The target was a bacterial putative pre-16S rRNA nuclease.

Target sequence: MGIVSRLLGLDVGRRRIGAALSDPSGLLASPLGVIELRGAEEGRKEVGDWVREHGVTRVIVGLPLHLDGSEGEEAAWVRGWAGRLQACLDVPVELWDERLSTVAAERSLRESGLSRRRRRERRDALAAVLILQSYLDWLRRPTTPDTEAPSDRPPPER

Starting binder sequence: SRAEAVRAAFEELLGLVRRVLRAIKRFLEDPEDDGDDVRRAFAEYDRLVARLRRLGIFDDVVELFSETDVLYEVFQEVRNE

Predicted complex (target, then binder):
Amino acid sequence: MGIVSRLLGLDVGRRRIGAALSDPSGLLASPLGVIELRGAEEGRKEVGDWVREHGVTRVIVGLPLHLDGSEGEEAAWVRGWAGRLQACLDVPVELWDERLSTVAAERSLRESGLSRRRRRERRDALAAVLILQSYLDWLRRPTTPDTEAPSDRPPPER
Amino acid sequence: SRAEAVRAAFEELLGLVRRVLRAIKRFLEDPEDDGDDVRRAFAEYDRLVARLRRLGIFDDVVELFSETDVLYEVFQEVRNE
Repeated sequence: MGIVSRLLGLDVGRRRIGAALSDPSGLLASPLGVIELRGAEEGRKEVGDWVREHGVTRVIVGLPLHLDGSEGEEAAWVRGWAGRLQACLDVPVELWDERLSTVAAERSLRESGLSRRRRRERRDALAAVLILQSYLDWLRRPTTPDTEAPSDRPPPER
Repeated sequence: SRAEAVRAAFEELLGLVRRVLRAIKRFLEDPEDDGDDVRRAFAEYDRLVARLRRLGIFDDVVELFSETDVLYEVFQEVRNE
């Protein structure tokens, strides 16, 4: 039996990376974990370990554009980080517009700041789920040709 | 029959996907939501998938998803609420 490729989705911030992993069927992304970033490591080793451990064939990194499509400081930092990750990996690292998921709308909402550590960790992993889920759903679009997507899998159709 | 079992499992799994996505959206939209509904929805999804694999029908169920627009429609529904 051939193993279906798995995708890794990342919500990259300056202090933490939230991660999600597609199931082998590609139906649903589920939370994988959160990496706390300390010092100069930037989490690239841990991501590489997950890529190898889970047979990941492509990494999807959310790009936090402003709602009007412009890049701010956070998007620029994420783009640089993704480039550094790509240099460490044999599999493609693809930036994915977070406005194509619900994550951008949630970041626009006011964030209450009290005792939020546990909520932030859940939020980071679930944001990665939404990023990756929107990518999976795009792959299944019934009318969109597979122009930039991985070589793959049967598209969803009806 | 096998076909009836596959169709029933497809409907059950679709319902759980919808629940997962809505639970995530509620958690992200409501600062008071603690994420327990998300955790429970994923746990139910995982248990159903494991059961369908043991019954040997999971691949058949996945194929039904690939033959329909239903996952795309559910994602759009939740996204646009």

Every structure and binding effect described here was predicted by computation, not measured.

## Mutant 1: Phe65Val

Phe65Val appeared to impair predicted binding, so the starting design remained the running best. Phe65, in binder helix 3, had packed against target Leu27. The mutant could not be placed reliably, but valine may have been too short to cover that leucine.

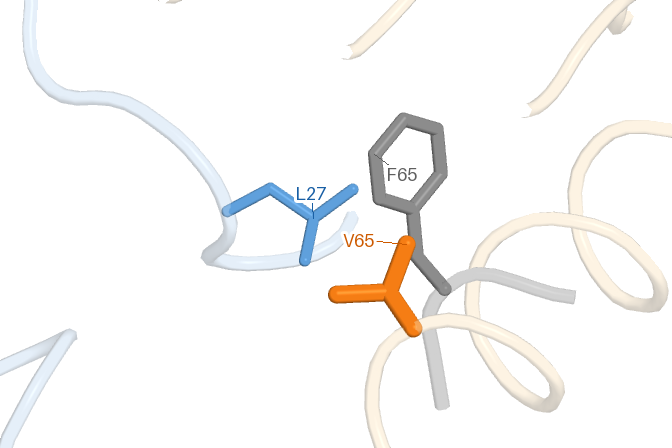
Phe65Val near target Leu27, with the old side chain gray, the new one orange and target residues blue. Throughout, dashed lines are the polar contacts of just the one model drawn; the text follows the consensus of the predictions, so the two can differ.

## Mutant 2: Phe42Met and Ser66Glu

The mutant carrying Phe42Met and Ser66Glu was predicted to associate less readily than the running best. Phe42, in helix 2, had rested against target Leu28, Ser30 and Pro31, while Ser66, in helix 3, had no stable partner. Losing the ring plausibly hurt, but the new arrangement was uncertain and neither swap was isolated.

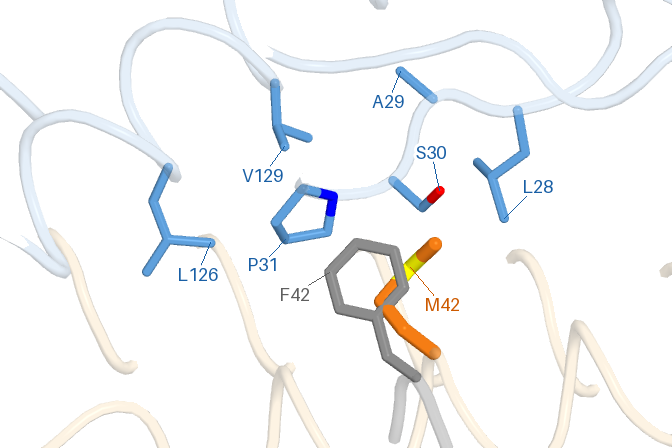
Phe42Met near target Leu28, Ser30, Pro31 and Leu126.

## Mutant 3: Val62Tyr

For Val62Tyr, the prediction was weaker binding. Val62, in helix 3, had nestled against target Ser25 and Leu27. Tyrosine may have been too bulky beside that loop, although no dependable structure showed this.

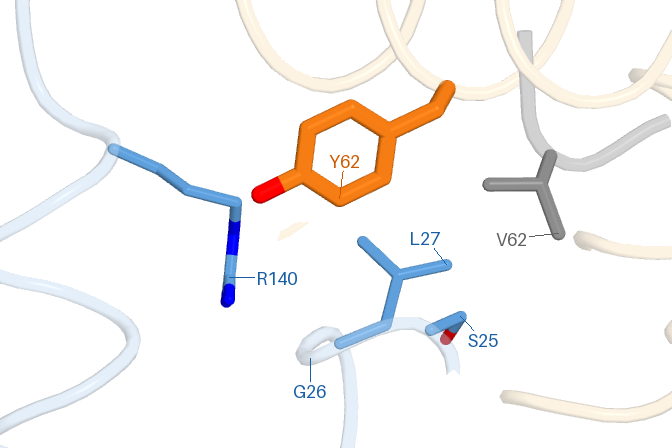
Val62Tyr near target Ser25, Gly26, Leu27 and Arg140.

## Mutant 4: Ser66Met and Thr68Glu

Ser66Met with Thr68Glu was expected to weaken the complex greatly. Neither helix 3 residue had touched the target consistently, and the mutant's placement was unresolved, so contacts did not explain the loss.

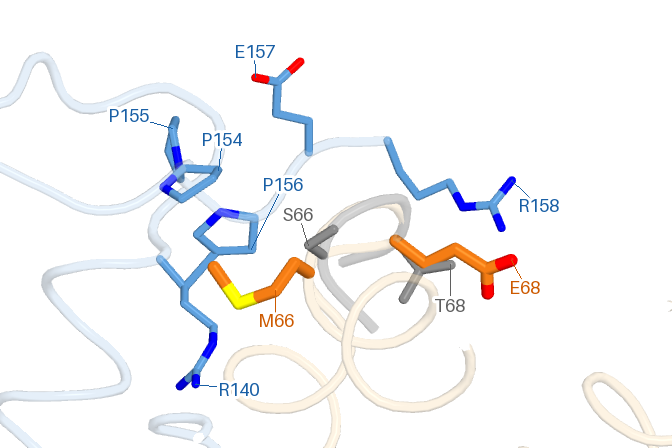
Ser66Met and Thr68Glu overlaid on the earlier pose, near target Arg140 and Pro154 through Arg158.

## Mutant 5: Phe27Ile and Tyr72Thr

Built into the running best, Phe27Ile and Tyr72Thr loosened modelled binding. Phe27, in helix 1, had lain against target Arg119, Arg122, Arg123 and Leu126, with a backbone hydrogen bond to Arg119. Tyr72, in helix 4, had leaned on target Arg141. Aromatic rings offer arginines a broad packing surface, so either loss could have mattered. The new contacts remained uncertain.

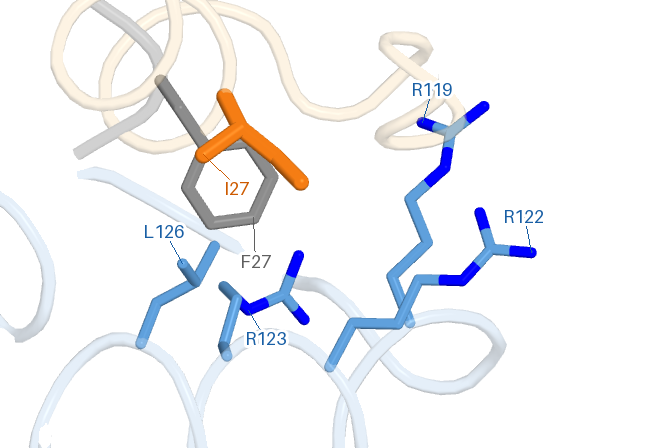
Phe27Ile near target Arg119, Arg122, Arg123 and Leu126.

## Mutant 6: Phe58Leu and Ser66Ile

Phe58Leu with Ser66Ile appeared to reduce predicted affinity. In helix 3, Phe58 had touched target Ser25, while Ser66 lacked a regular contact. Leucine perhaps had too little reach, but no clear binding mode emerged and the swaps' effects could not be separated.

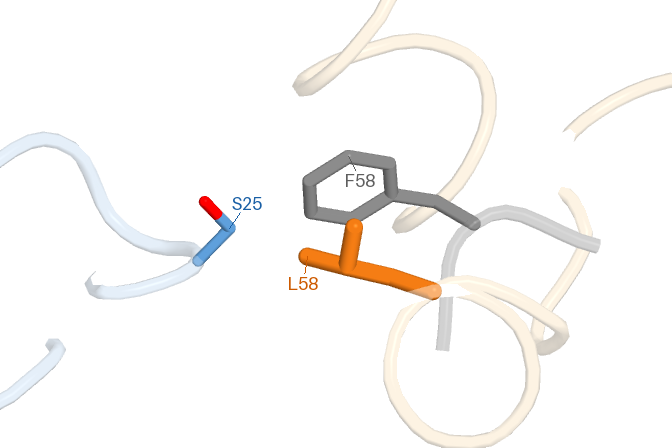
Phe58Leu near target Ser25.

## Mutant 7: Thr68Leu

The Thr68Leu mutant was predicted to associate far less readily. This swap put a larger, nonpolar side chain at a helix 3 position without a consistent target partner. With the mutant's orientation in doubt, the cause stayed unclear.

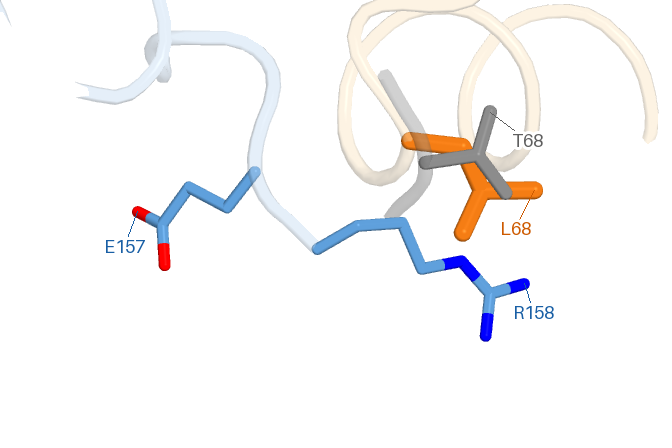
Thr68Leu overlaid on the earlier pose, near target Glu157 and Arg158.

## Mutant 8: Val62Lys and Phe65Arg

For Val62Lys with Phe65Arg, computed binding was much weaker. Both original helix 3 residues had packed against target Leu27. Two positive charges probably suited that hydrophobic side chain poorly, though the mutant gave no trustworthy complex to inspect.

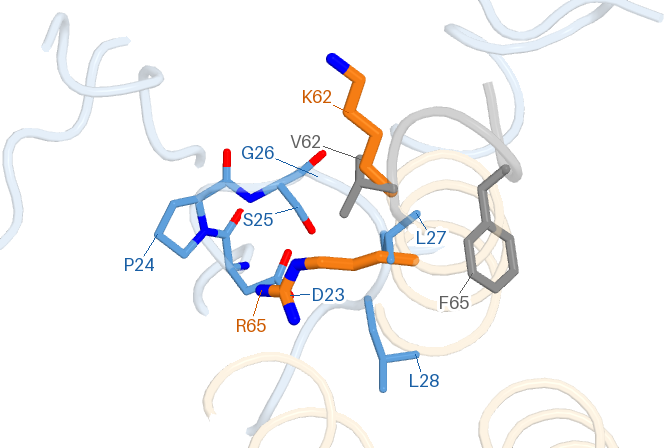
Val62Lys and Phe65Arg overlaid on the earlier pose, near target Asp23 through Leu28.

## Mutant 9: Lys25Asn and Leu64Ala

Lys25Asn with Leu64Ala was expected to weaken the complex. Lys25, in helix 1, had only grazed target Glu106, and Leu64, in helix 3, had no lasting contact. The mutant could not be positioned with confidence, and contacts explained little. The binder's own fold may have suffered, since asparagine favors helices less than lysine and alanine fills less space than leucine.

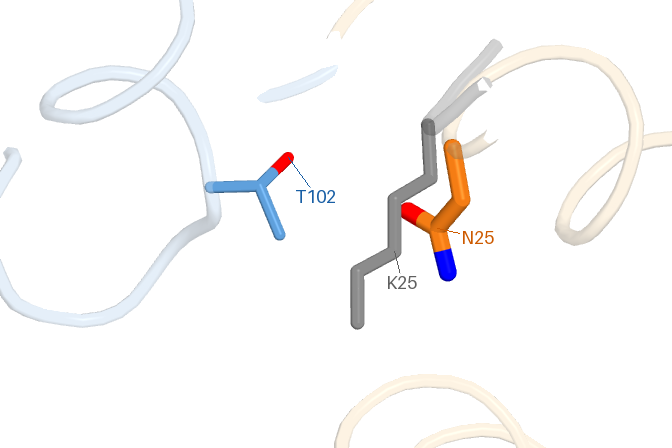
Lys25Asn near target Thr102.

## Mutant 10: Val62Thr

Introduced into the running best, Val62Thr sharply loosened predicted binding. Threonine resembles valine in shape but replaces a methyl with a hydroxyl. Although its contacts were unresolved, this suggested that helix 3 needed a nonpolar surface against target Leu27, consistent with the tyrosine and lysine mutants.

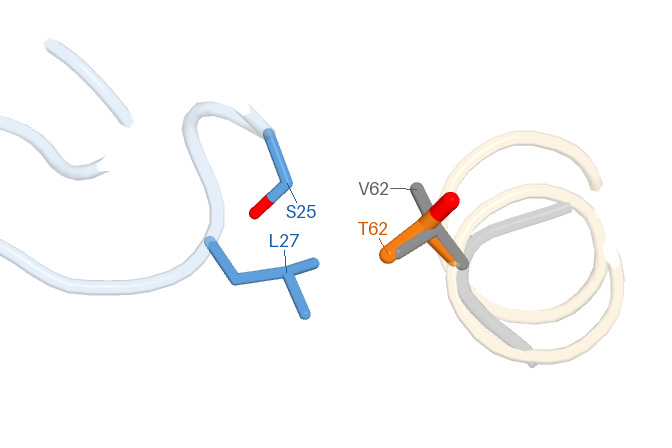
Val62Thr overlaid on the earlier pose, near target Ser25 and Leu27.

## Mutant 11: Glu67Lys

Glu67Lys appeared to impair modelled binding, leaving the starting design still the running best. The swap reversed a charge on helix 3, but Glu67 had no steady target partner and the mutant had no reliable placement, so contacts offered no explanation.

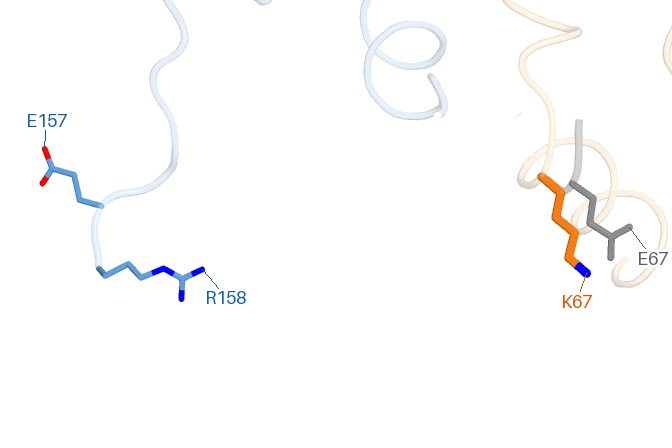
Glu67Lys near target Glu157 and Arg158.

## Mutant 12: Arg79Val

The Arg79Val mutant was predicted to associate far more readily and became the running best. Arg79, in helix 4, had hydrogen-bonded to the backbone of target Arg99 and packed against Thr102. Valine kept only the packing.

Elsewhere, binder Phe58 reached target Leu27, and binder Asp69 formed a salt bridge with target Arg141. Binder Val62 and Phe75 lost contact with target Ser25 and Asp137, respectively. Removing a long, positive side chain near target arginines may have let the binder settle better.

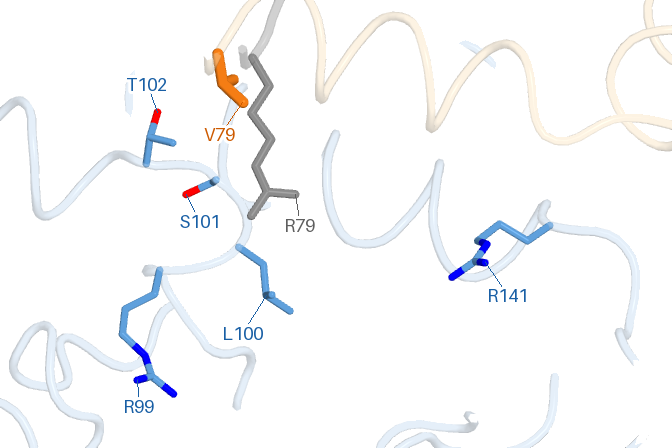
Arg79Val near target Arg99 through Thr102 and Arg141.

## Mutant 13: Tyr45Arg

For Tyr45Arg, added on top of Arg79Val, predicted binding was much weaker, and the swap was not kept. Tyr45, in helix 2, had hydrogen-bonded to target Asp23 and packed against target Leu28. Arginine apparently did not replace those interactions in this background, though the mutant's geometry was uncertain.

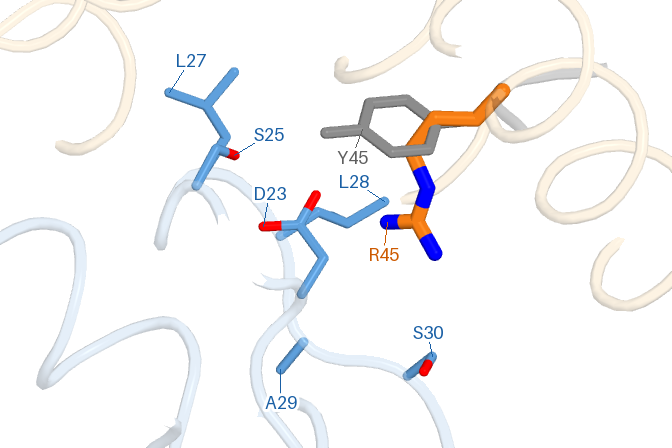
Tyr45Arg overlaid on the earlier pose, near target Asp23, Leu28, Ala29 and Ser30.

## Mutant 14: Thr68Ile

Thr68Ile was expected to weaken the complex severely. In the running best, Thr68 had merely brushed target Arg140 and Pro142, and the mutant yielded no convincing arrangement. Together with Thr68Leu, this suggested that larger hydrophobic residues fitted poorly here, for reasons the contacts did not reveal.

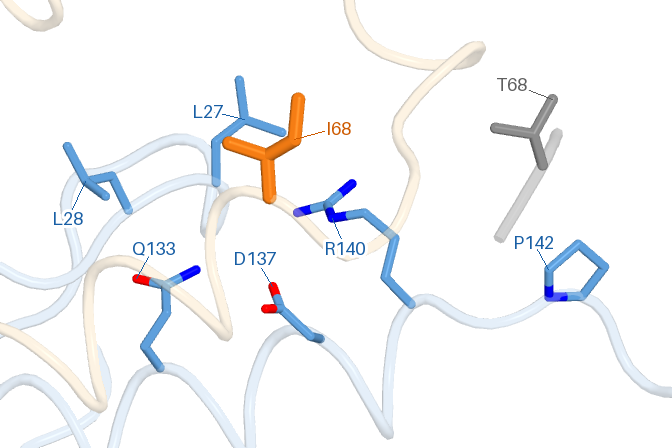
Thr68Ile overlaid on the earlier pose, near target Leu27, Asp137, Arg140 and Pro142.

## Mutant 15: Arg39Asp and Asp69Gly

Added to the running best, Arg39Asp and Asp69Gly greatly tightened predicted binding, and both were carried forward. Arg39, in helix 2, had lacked a stable partner, whereas aspartate formed a salt bridge with target Arg122.

Loop residue Asp69 gave up its packing and salt bridge with target Arg141, and glycine only skimmed Arg140 and Pro142. Binder Tyr72, however, gained packing against target Asp137, Trp138 and Pro142. Better charge matching, a more flexible loop, or both could have produced the gain.

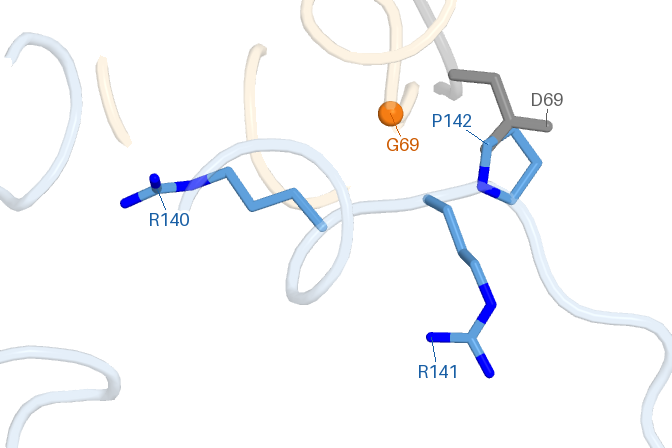
Asp69Gly near target Arg140, Arg141 and Pro142.

## Mutant 16: Leu28Gly

Leu28Gly appeared to impair computed binding greatly and was dropped. Binder Leu28, in helix 1, had packed against target Glu106, Arg123 and Leu130, with a backbone hydrogen bond to Arg123. Glycine made only glancing contact with target Arg110 and Arg119. Binder Ile24 also lost target Val129, and binder Tyr72 lost target Pro142. Lost packing and a less stable helix were both plausible causes.

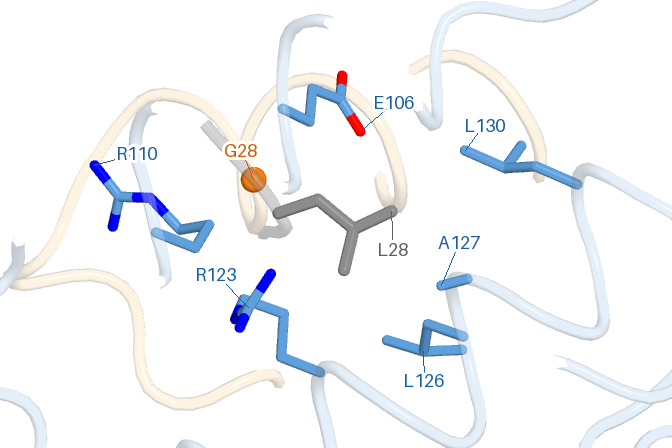
Leu28Gly near target Glu106, Arg110, Arg123 and Leu130.

## Mutant 17: Tyr45Arg

The Tyr45Arg mutant, now also carrying Arg39Asp and Asp69Gly, was predicted to associate more readily and became the running best. Arginine kept the packing against target Leu28 and traded tyrosine's hydrogen bond to target Asp23 for bonds to Ser30 and the Ala29 backbone.

Binder Arg53 formed a salt bridge with target Asp23, while binder Phe42 gained target Leu126 and binder Val62 regained target Ser25. Binder Val20, Ile24 and Leu28 lost packing against target Leu28, Val129 and Leu130, respectively.

The contrast with mutant 13 showed that this swap depended on its background. Perhaps the intervening swaps had positioned helix 2 so that arginine could reach hydrogen-bond acceptors.

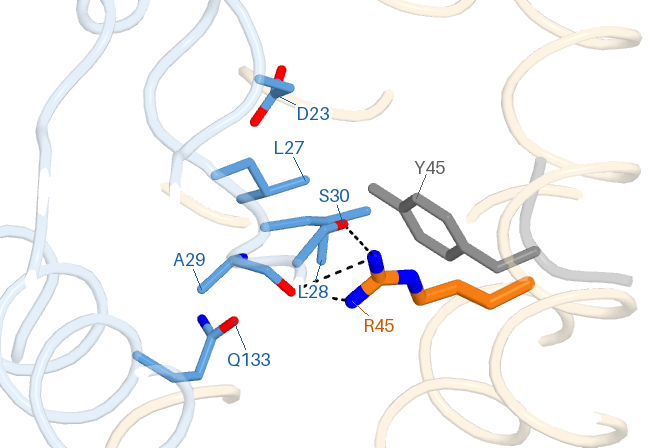
Tyr45Arg near target Asp23, Leu28, Ala29 and Ser30.

## The overall best

Mutant 17 was the best design, with predicted binding far better than the start's. It carried Arg39Asp, Tyr45Arg, Asp69Gly and Arg79Val.

Final sequence: SRAEAVRAAFEELLGLVRRVLRAIKRFLEDPEDDGDDVDRAFAERDRLVARLRRLGIFDDVVELFSETGVLYEVFQEVVNE

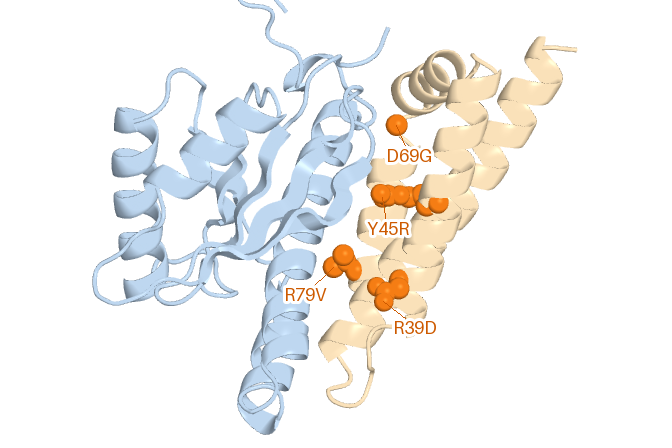
The final complex, with the target pale blue, the binder pale orange and side chains differing from the start as orange spheres.

## What the target wanted

The predictions favored hydrophobic packing in three regions. Binder Ile24, Phe27, Leu28, Val38 and Phe42 covered the target helix around Arg123 and Leu126. Binder Phe58, Val62 and Phe65 met the target loop at Ser25 and Leu27. Binder Leu71, Tyr72 and Phe75 lay along the target from Leu130 to Pro142.

Around these patches, the predictions favored valine over arginine at binder position 79, and an acidic residue at 39, facing target Arg122, together with glycine at 69. Arginine at 45 was favored only with that pair present.

They disfavored shrinking binder Leu28 or Phe65, placing polar or bulky residues at 62, enlarging Thr68 and reversing the charge of Glu67. Removing the rings at 27, 42, 58 or 72 also looked unfavorable, though that evidence came only from paired swaps.